Fitting an antibody to a charged patch on a DUF2442 protein

How does an antibody grip a surface that mixes positive charge with greasy side chains? This site on a DUF2442 domain-containing protein from Bacteroidota sets lysines and an arginine beside a hydrophobic patch and an exposed strand. Burying the nonpolar parts is favorable, but every polar group that gives up its water needs a new partner.

All structures and binding outcomes here are computed predictions, and none comes from an experiment.

Target sequence: MNKITKISISEPYKLLCFFNNGEQRILDLEKILDPEKKFVSKVLTVNTFKKVRIDSFGGVSWEGVAEMKDLDGRIIPCDYDICPDFAYLNSTPI

Starting antibody Fv: VH: QVQLQESGPGLVEPSGTLSLTCAVSGGSVSSDYYWTWVRQTPGTGLEWIGEIYYTGVTNYNPSLKSRVTISVDKSKNQFSLKLSSVIAADTAAYYCARLSDYSLYFDYWGQGTLVTVSS VL: DIQMTQSPSSLSASVGDRVSITCRASQNIENYLNWYQQKPGKAPKLLINAANKLQSGVPSRVSGSGSGTDFTLTISSLQSEDFATYYCQQGYDFSLTFGQGTKVEIK

Modelled complex:
């Protein structure tokens, strides 16, 4: 199972991802995220992008950037996530 | 009232590694701020080196990124700079600073430490 | 990188003078422009963030203006404690950059 153990911002909107299998790969968020999708335009701002973190599943996340409906239908904030397998498959080796 | 203090050797041999630590007091490195290194020379002025977010995510100046490592030690409430393969042009005053995430300004600075690269 | 160009590089002035320092960005940075004061042997001190937001404890004779690419720091009546070097800095980009500095000296 792929897990990211360390990340560095290598260039604007690009992440150098260190995977648990020892690989280093570039994840280009401008290339893989559609700016017309909900919340992507927020992720692709300097201040928000720089707050990226590794979540408990070894994926990439931005806290509170997205929204979801609770059981009562109310809109509440949630994290914007990229799962570690998606990050692996959509990154390029260095 | 956050306070930052640089420490480390003031003299480094060419091709060696410059290594500095910034101690944070009156606040936590685990707060929602970016912990930053900036250097200054009379000839080049102020130059941002890079920063680390409390989760360990780093962002480096493109001109330096192949030689720079910034890390955080949460247990000691410190963050550090390593700059490898130093040359005479790396002689500078080195500051640690706190970068606000709101509009990306440096609100707290260490007093600075001079590092000289010479044989 | 966004280049920040300050002018003048230095100026000589007397107590009571009005001085202005300009900072030009190589591209639109909206209002993400900060100003710092630095005295010899000391770290820079933040004066203004977001082009015109005065920091607590900074005297009201200091002001900032501008947006986009052109910014100005103004000291309306120079005091003895204002002789220092001033730097602008953009907070817009992933790579943060400073102007080259403007030294304000006693005439």
């Amino acid at each position: 199972m792929n897990k990211i153990t360390k990340i560095s911002i290598s260039e604007p909107y690009k992440l150098l991802c260190f995977f648990n299998n020892g690989e280093q790969r570039i994840l280009d968020l401008e290339k893989i995220l559609d700016p017309e999708k909900k919340f992507v335009s927020k992720v692709l701002t300097v201040n928000t992008f720089k707050k990226v973190r590794i979540d408990s599943f070894g994926g990439v996340s931005w806290e509170g950037v997205a929204e979801m409906k609770d059981l009562d239908g109310r809109i509440i904030p949630c994290d914007y996530d990229i799962c570690p397998d998606f990050a692996y498959l959509n990154s390029t080796p260095i | 009232q956050v306070q930052l203090q640089e420490s480390g050797p003031g003299l480094v041999e060419p091709s060696g590694t410059l290594s500095l630590t910034c101690a944070v007091s009156g606040g936590s490195v685990s707060s929602d701020y970016y912990w930053t290194w900036v250097r200054q020379t009379p000839g080049t002025g102020l130059e941002w080196i890079g920063e680390i977010y409390y989760t360990g995510v780093t962002n480096y100046n493109p001109s330096l990124k192949s030689r720079v490592t910034i890390s955080v030690d949460k247990s000691k409430n410190q963050f550090s700079l390593k700059l490898s393969s130093v040359i005479a042009a790396d002689t500078a005053a080195y500051y640690c600073a706190r970068l606000s995430d709101y509009s990306l300004y440096f609100d707290y600075w260490g007093q600075g430490t001079l590092v000289t690269v010479s044989s | 990188d966004i280049q920040m160009t300050q002018s003048p590089s230095s100026l000589s002035a007397s107590v009571g003078d009005r001085v202005s320092i300009t900072c030009r960005a190589s591209q639109n940075i909206e209002n993400y422009l900060n100003w710092y004061q630095q005295k010899p042997g000391k770290a820079p001190k933040l004066l203004i963030n977001a082009a015109n937001k005065l920091q607590s404890g900074v005297p009201s004779r200091v002001s900032g203006s501008g947006s986009g690419t052109d910014f100005t720091l103004t000291i309306s009546s120079l005091q003895s404690e204002d002789f220092a070097t001033y730097y602008c800095q953009q907070g817009y980009d992933f790579s943060l950059t400073f102007g080259q500095g403007t030294k304000v000296e006693i005439k």

HC and LC mark the antibody's heavy and light chains, each numbered sequentially. Every variant is made from, and compared with, the best design so far, called the baseline.

Problem: HC Y102 in CDR-H3 grazes target N47, while LC F94 in CDR-L3 nestles into a patch formed by target I9, P12, Y13, V46, F49 and K50. What do HC Y102V and LC F94N do together?

Solution: They are predicted to diminish binding sharply, and no reliable complex emerges. Polar asparagine may suit the greasy patch poorly, though either change could be responsible.

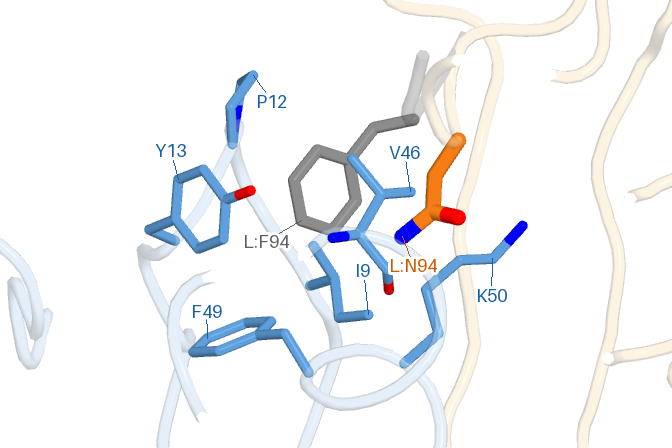
LC F94N is overlaid on the baseline pose near target I9, Y13 and F49, with the old side chain gray, the new one orange and target residues blue. In every panel, a dashed line is a polar contact in that particular model; only those that persist from model to model count as bonds in the text.

Problem: HC Y34 in CDR-H1 hydrogen bonds to the backbone of target N47 and leans on K50. What if HC Y34N is combined with LC F94E at the hydrophobic patch?

Solution: Predicted binding is greatly reduced, and the antibody's placement is uncertain. Losing two rings and bringing a charge to a nonpolar surface could both be costly.

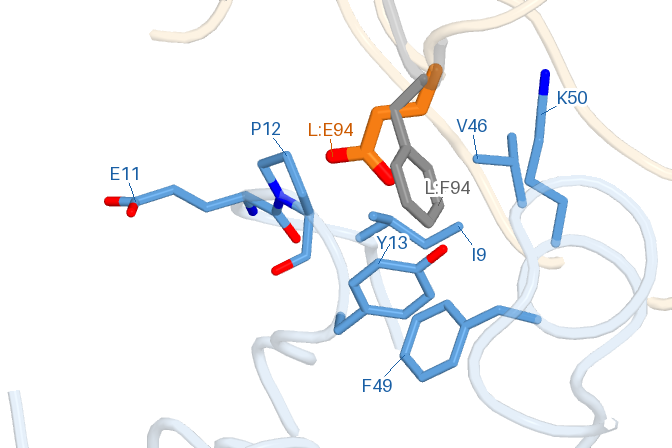
LC F94E is superimposed on the baseline pose beside target P12, V46 and F49.

Problem: HC D101 in CDR-H3 lies against target K51, forms a salt bridge with it, and hydrogen bonds to target N47 through its own backbone. How does HC D101N fare alongside LC F94W at the patch?

Solution: This variant is expected to be a much weaker binder, with no dependable pose. Asparagine cannot keep the salt bridge and tryptophan may be too bulky, but the effects cannot be separated.

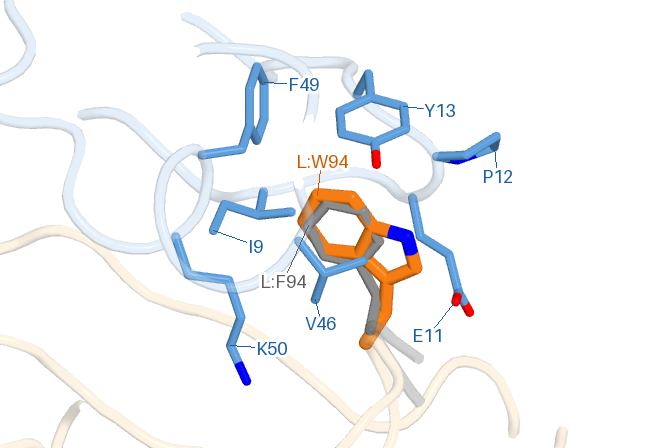
LC F94W is shown with target I9, Y13 and F49.

Problem: In CDR-H2, HC N59 rests on target I9 and HC Y60 brushes target S8. What follows from HC N59R with HC Y60N?

Solution: The pair is predicted to destabilize the complex severely, leaving its geometry unclear. One possibility is that a long, positive arginine fits badly beside isoleucine on an already basic site.

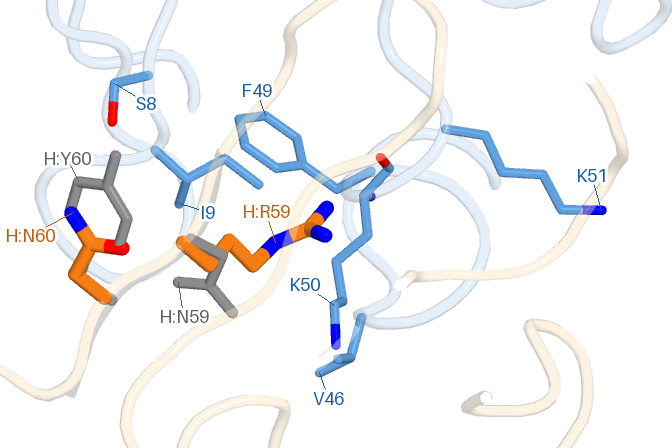
HC N59R and HC Y60N are overlaid on the baseline pose with target S8, I9 and K50.

Problem: The ring of LC F94 spans the patch from target I9 to F49. What does LC F94T do alone?

Solution: Predicted binding is steeply reduced, and the antibody cannot be placed reliably. Threonine is probably too small and polar to cover this surface.

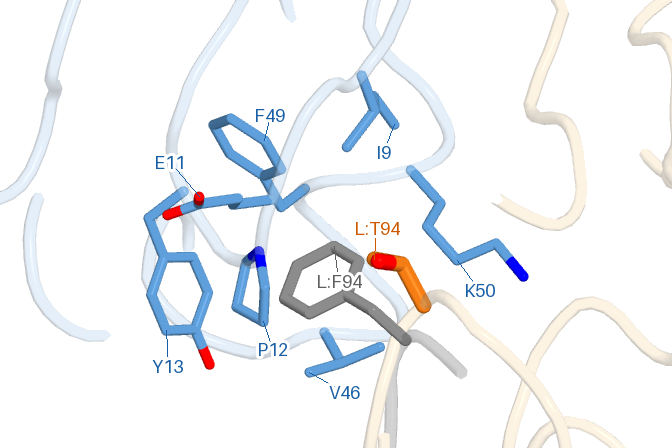
LC F94T appears with target I9, P12 and F49.

Problem: HC L99 in CDR-H3 only skims target K50. What happens when HC L99W accompanies LC F94L at the patch?

Solution: The result is expected to bind far more weakly, and its pose is unresolved. Leucine may fill the patch less well than a flat ring, or tryptophan may crowd CDR-H3.

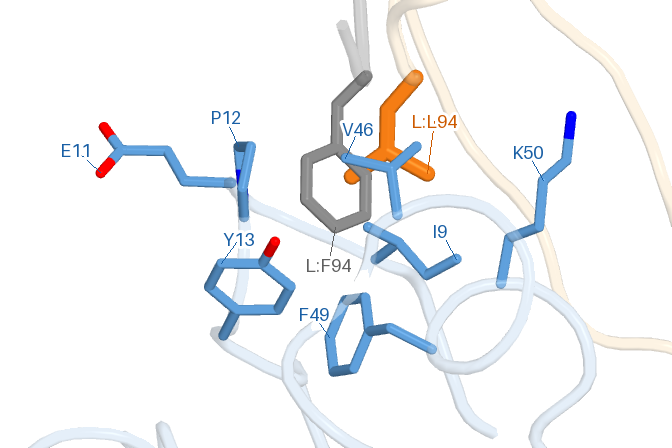
LC F94L is drawn beside target Y13, V46 and F49.

Problem: HC Y102 has only a glancing contact with target N47. What is the effect of HC Y102D?

Solution: It is predicted to boost binding greatly and enters the baseline. The aspartate just brushes target N47 and K51, but the interface rearranges. HC Y34 and HC Y53 gain hydrogen bonds to target R53, which HC Y53 also presses against. HC Y34 stops leaning on target K50, and the salt bridges from HC D32 to target K51 and HC E51 to target K50 disappear. Removing a bulky ring may let the loops settle differently, while the role of the charge is unclear.

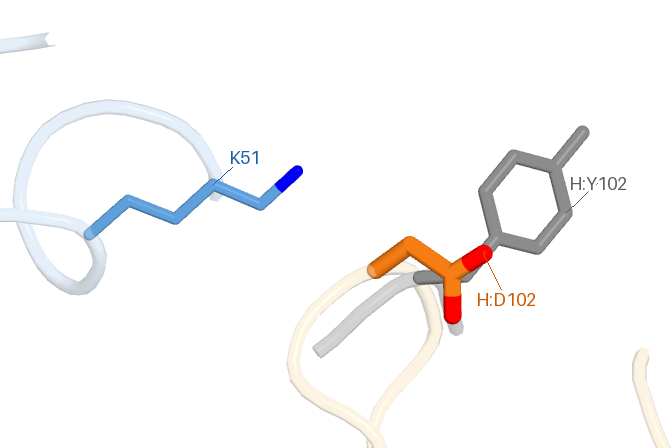
HC Y102D is shown near target K51, with the previous antibody overlaid on the new pose.

Problem: HC T58 in CDR-H2 pairs its backbone with those of target I7 and I9, and makes further hydrogen bonds to the I7 backbone and S8. What does HC T58Y do?

Solution: Predicted binding is much reduced. The backbone pairing survives and the ring lies across target K6, I7, S8 and F18, but threonine's other hydrogen bonds vanish. HC Y34 also loses its bond to target R53, although backbone bonds form from HC D101 to target K51 and LC F94 to target K50. A well-placed hydroxyl seems worth more here than extra packing.

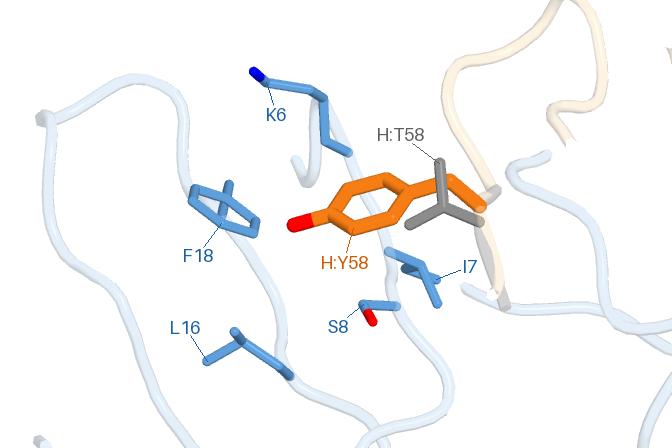
HC T58Y is shown with target K6, I7, S8 and F18.

Problem: HC L104 in CDR-H3 sits against target K50. How does HC L104Y compare?

Solution: It is predicted to stabilize the complex and is carried forward. Tyrosine keeps the K50 contact, and both touches and hydrogen bonds to target N47, which plausibly explains the gain. Elsewhere, HC Y34 and HC Y53 release target R53, HC T55 settles against it, HC Y53 returns to target K51, and the HC T58 backbone bonds to target S8.

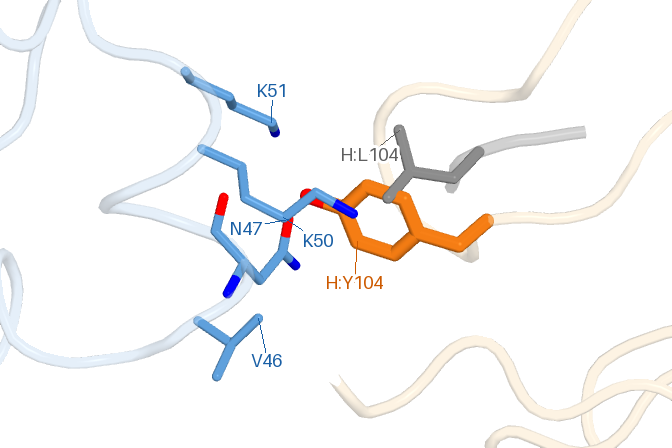
HC L104Y appears among target V46, N47, K50 and K51.

Problem: HC G56 in CDR-H2 grazes target I7, and HC F106 in CDR-H3 has no lasting contact with the target. What comes of HC G56E with HC F106V?

Solution: Predicted binding is improved, and both changes join the baseline. Glutamate still only grazes I7 and valine makes no consistent contact, so the contacts do not explain the gain, and neither change can be credited alone.

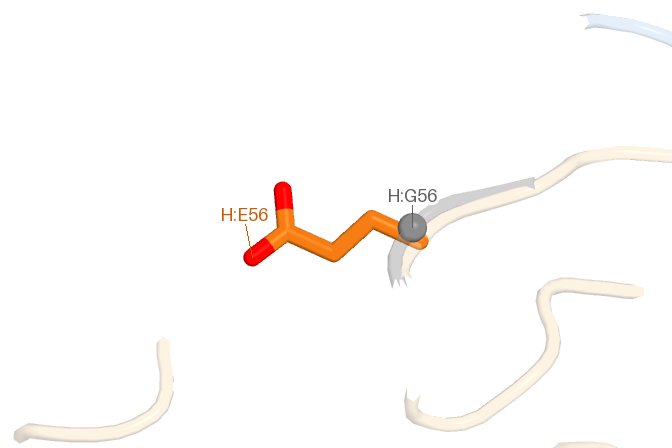
HC G56E is shown with no target residue close enough to draw.

Problem: HC D102 now lightly brushes target N47. What does HC D102A do?

Solution: Predicted binding is essentially unchanged, so the baseline keeps aspartate. Alanine has no persistent target contact, suggesting that the earlier gain here owes more to removing tyrosine than to adding charge.

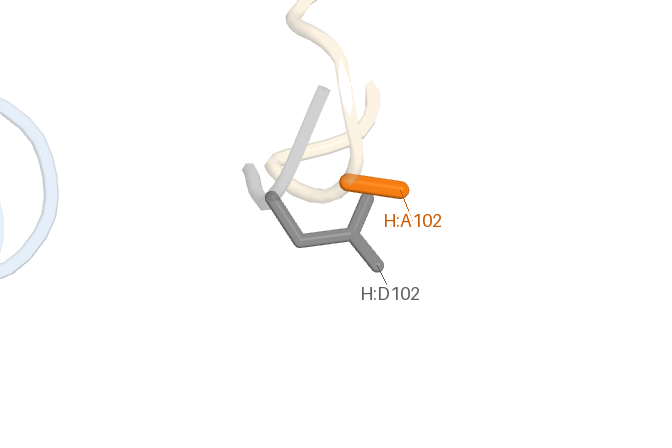
HC D102A is shown with no target residue in drawing range.

Problem: HC Y53 in CDR-H2 rests on target K51, and LC D93 in CDR-L3 skims target V46 and K50. What about HC Y53T with LC D93V?

Solution: The pair is predicted to diminish binding substantially. The valine backbone hydrogen bonds to target K50, but threonine falls out of contact, and framework residue HC K65 loses its bond to the backbone of target S10. Losing the ring against K51 is a plausible cause, though it is not isolated.

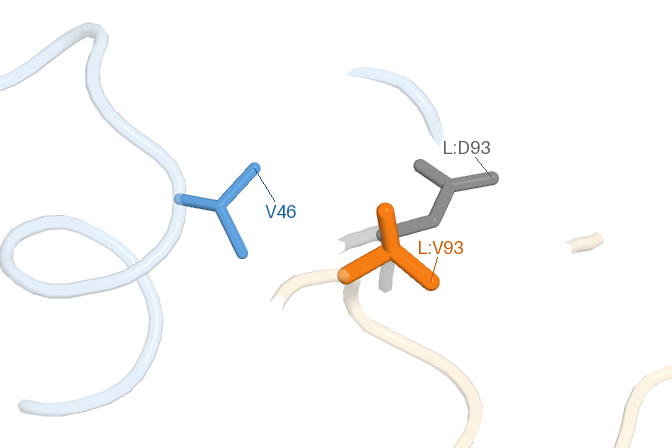
LC D93V is drawn next to target V46.

Problem: HC Y104 touches and hydrogen bonds to target N47, while LC Y92 in CDR-L3 just reaches target V46. What do HC Y104T and LC Y92P do?

Solution: This variant is expected to be a weaker binder. Proline keeps the faint V46 contact, but threonine no longer engages the target. HC D101 slips off target K51, while HC V57 gains contact with target I9. Threonine may be too short, or proline may distort its loop.

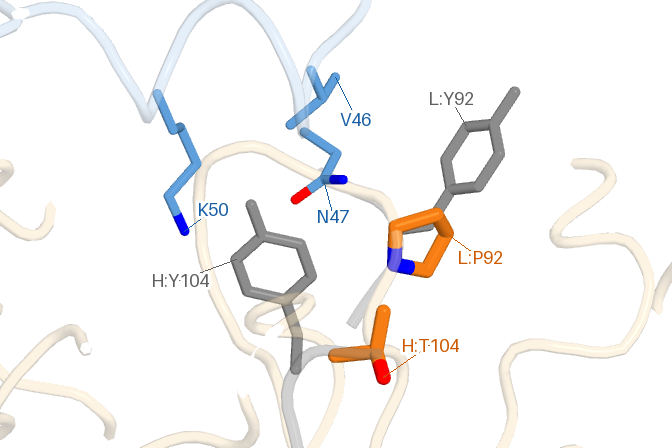
HC Y104T and LC Y92P appear with target V46, N47 and K50.

Problem: HC Y34 now lies against target K50 and hydrogen bonds to its backbone. How does HC Y34K fare?

Solution: It is predicted to destabilize the complex greatly, and no trustworthy pose is found. The ring is gone, and the target's lysines probably repel its replacement.

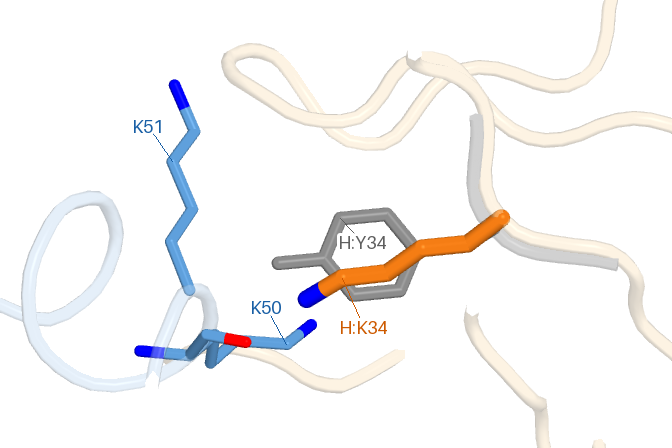
HC Y34K is overlaid on the baseline pose near target K50 and K51.

Problem: Starting from the same contacts between HC Y34 and target K50, what does HC Y34E do?

Solution: Predicted binding is again sharply reduced. Glutamate finds no steady partner and HC Y104 loses its bond to target N47, despite new hydrogen bonds from HC Y53 and LC D93 to target K50. With both charges faring badly, the position appears to need tyrosine's shape and hydroxyl.

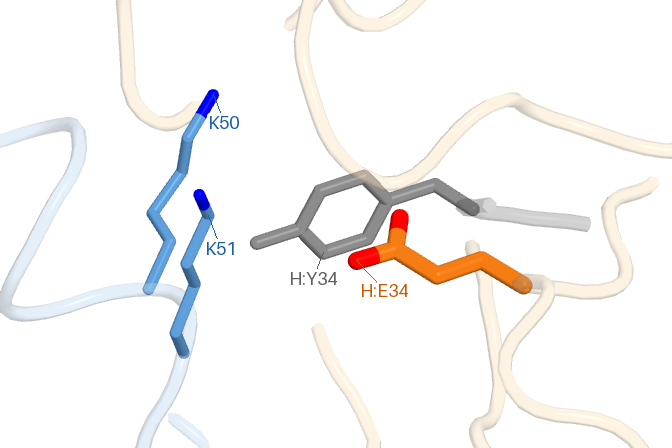
HC Y34E is shown with target K50 and K51.

Problem: HC Y104 meets target N47 with both packing and a hydrogen bond. What happens with HC Y104Q?

Solution: The variant is expected to bind about equally well, and tyrosine stays. Glutamine hydrogen bonds to target K50 instead. Reaching a polar partner may matter more than aromaticity, which also fits the results with leucine and threonine.

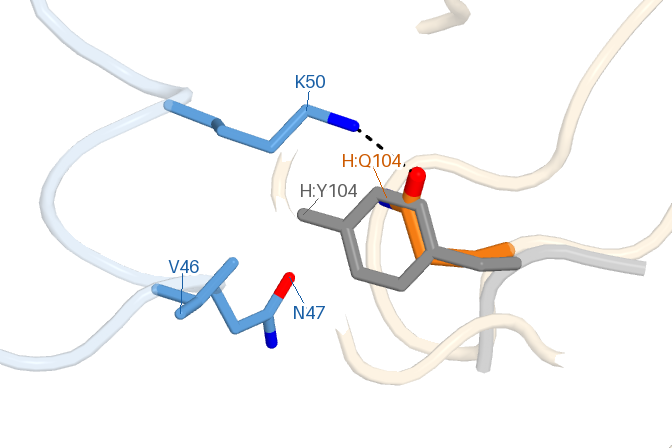
HC Y104Q appears beside target V46, N47 and K50.

Problem: LC F94 still covers target I9, P12, Y13, V46, F49 and K50. What does LC F94V do?

Solution: It is predicted to diminish binding. Valine keeps P12, F49 and K50 and adds target E11, but loses I9, Y13 and V46. HC V57 picks up target I9, while the HC T58 backbone bond to target S8 and the HC K65 bond to target S10 are lost. A small hydrophobic side chain apparently covers too little of the patch.

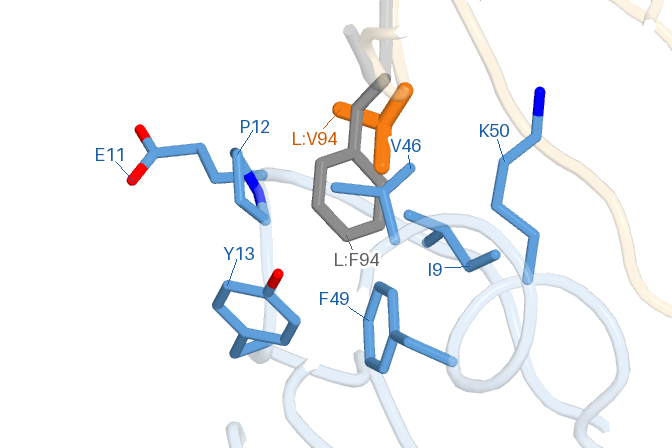
LC F94V is drawn with target E11, P12, F49 and K50.

The best design carries HC G56E, Y102D, L104Y and F106V with an unchanged light chain. It is expected to be a much stronger binder than the starting antibody, and its interface is modelled with confidence.

Final sequence: VH: QVQLQESGPGLVEPSGTLSLTCAVSGGSVSSDYYWTWVRQTPGTGLEWIGEIYYTEVTNYNPSLKSRVTISVDKSKNQFSLKLSSVIAADTAAYYCARLSDDSYYVDYWGQGTLVTVSS VL: DIQMTQSPSSLSASVGDRVSITCRASQNIENYLNWYQQKPGKAPKLLINAANKLQSGVPSRVSGSGSGTDFTLTISSLQSEDFATYYCQQGYDFSLTFGQGTKVEIK

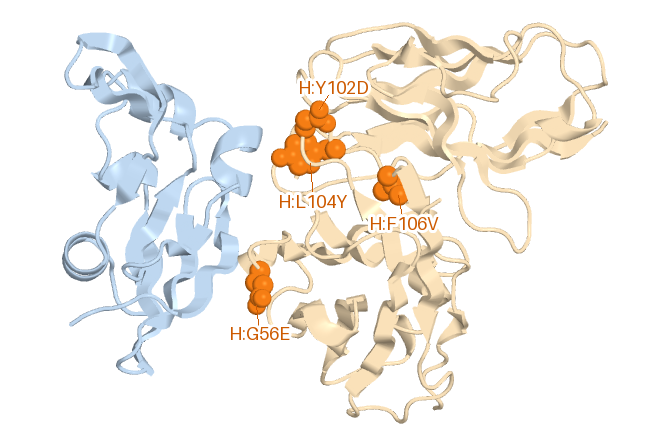
The whole final complex shows the target in pale blue, the antibody in pale orange and the changed side chains as orange spheres.

For this target, the predictions favor phenylalanine at LC 94 to cover the hydrophobic patch, tyrosine at HC 34 against target K50, and threonine at HC 58 to hydrogen bond along the target strand from I7 to I9. HC 104 does best with a side chain long enough to make a hydrogen bond, such as tyrosine or glutamine, and HC 102 with a small one, such as aspartate or alanine. HC Y53, N59 and D101 look worth keeping, as do HC E56 and V106, although that evidence comes only from paired changes.

The predictions argue against shrinking LC F94 or making it polar, putting a bulky ring at HC 58, and replacing HC Y34 with either charge. The final model does have a salt bridge from HC E51 to target K50, but this basic site appears to reward close packing and well-placed hydrogen bonds more reliably than added negative charge.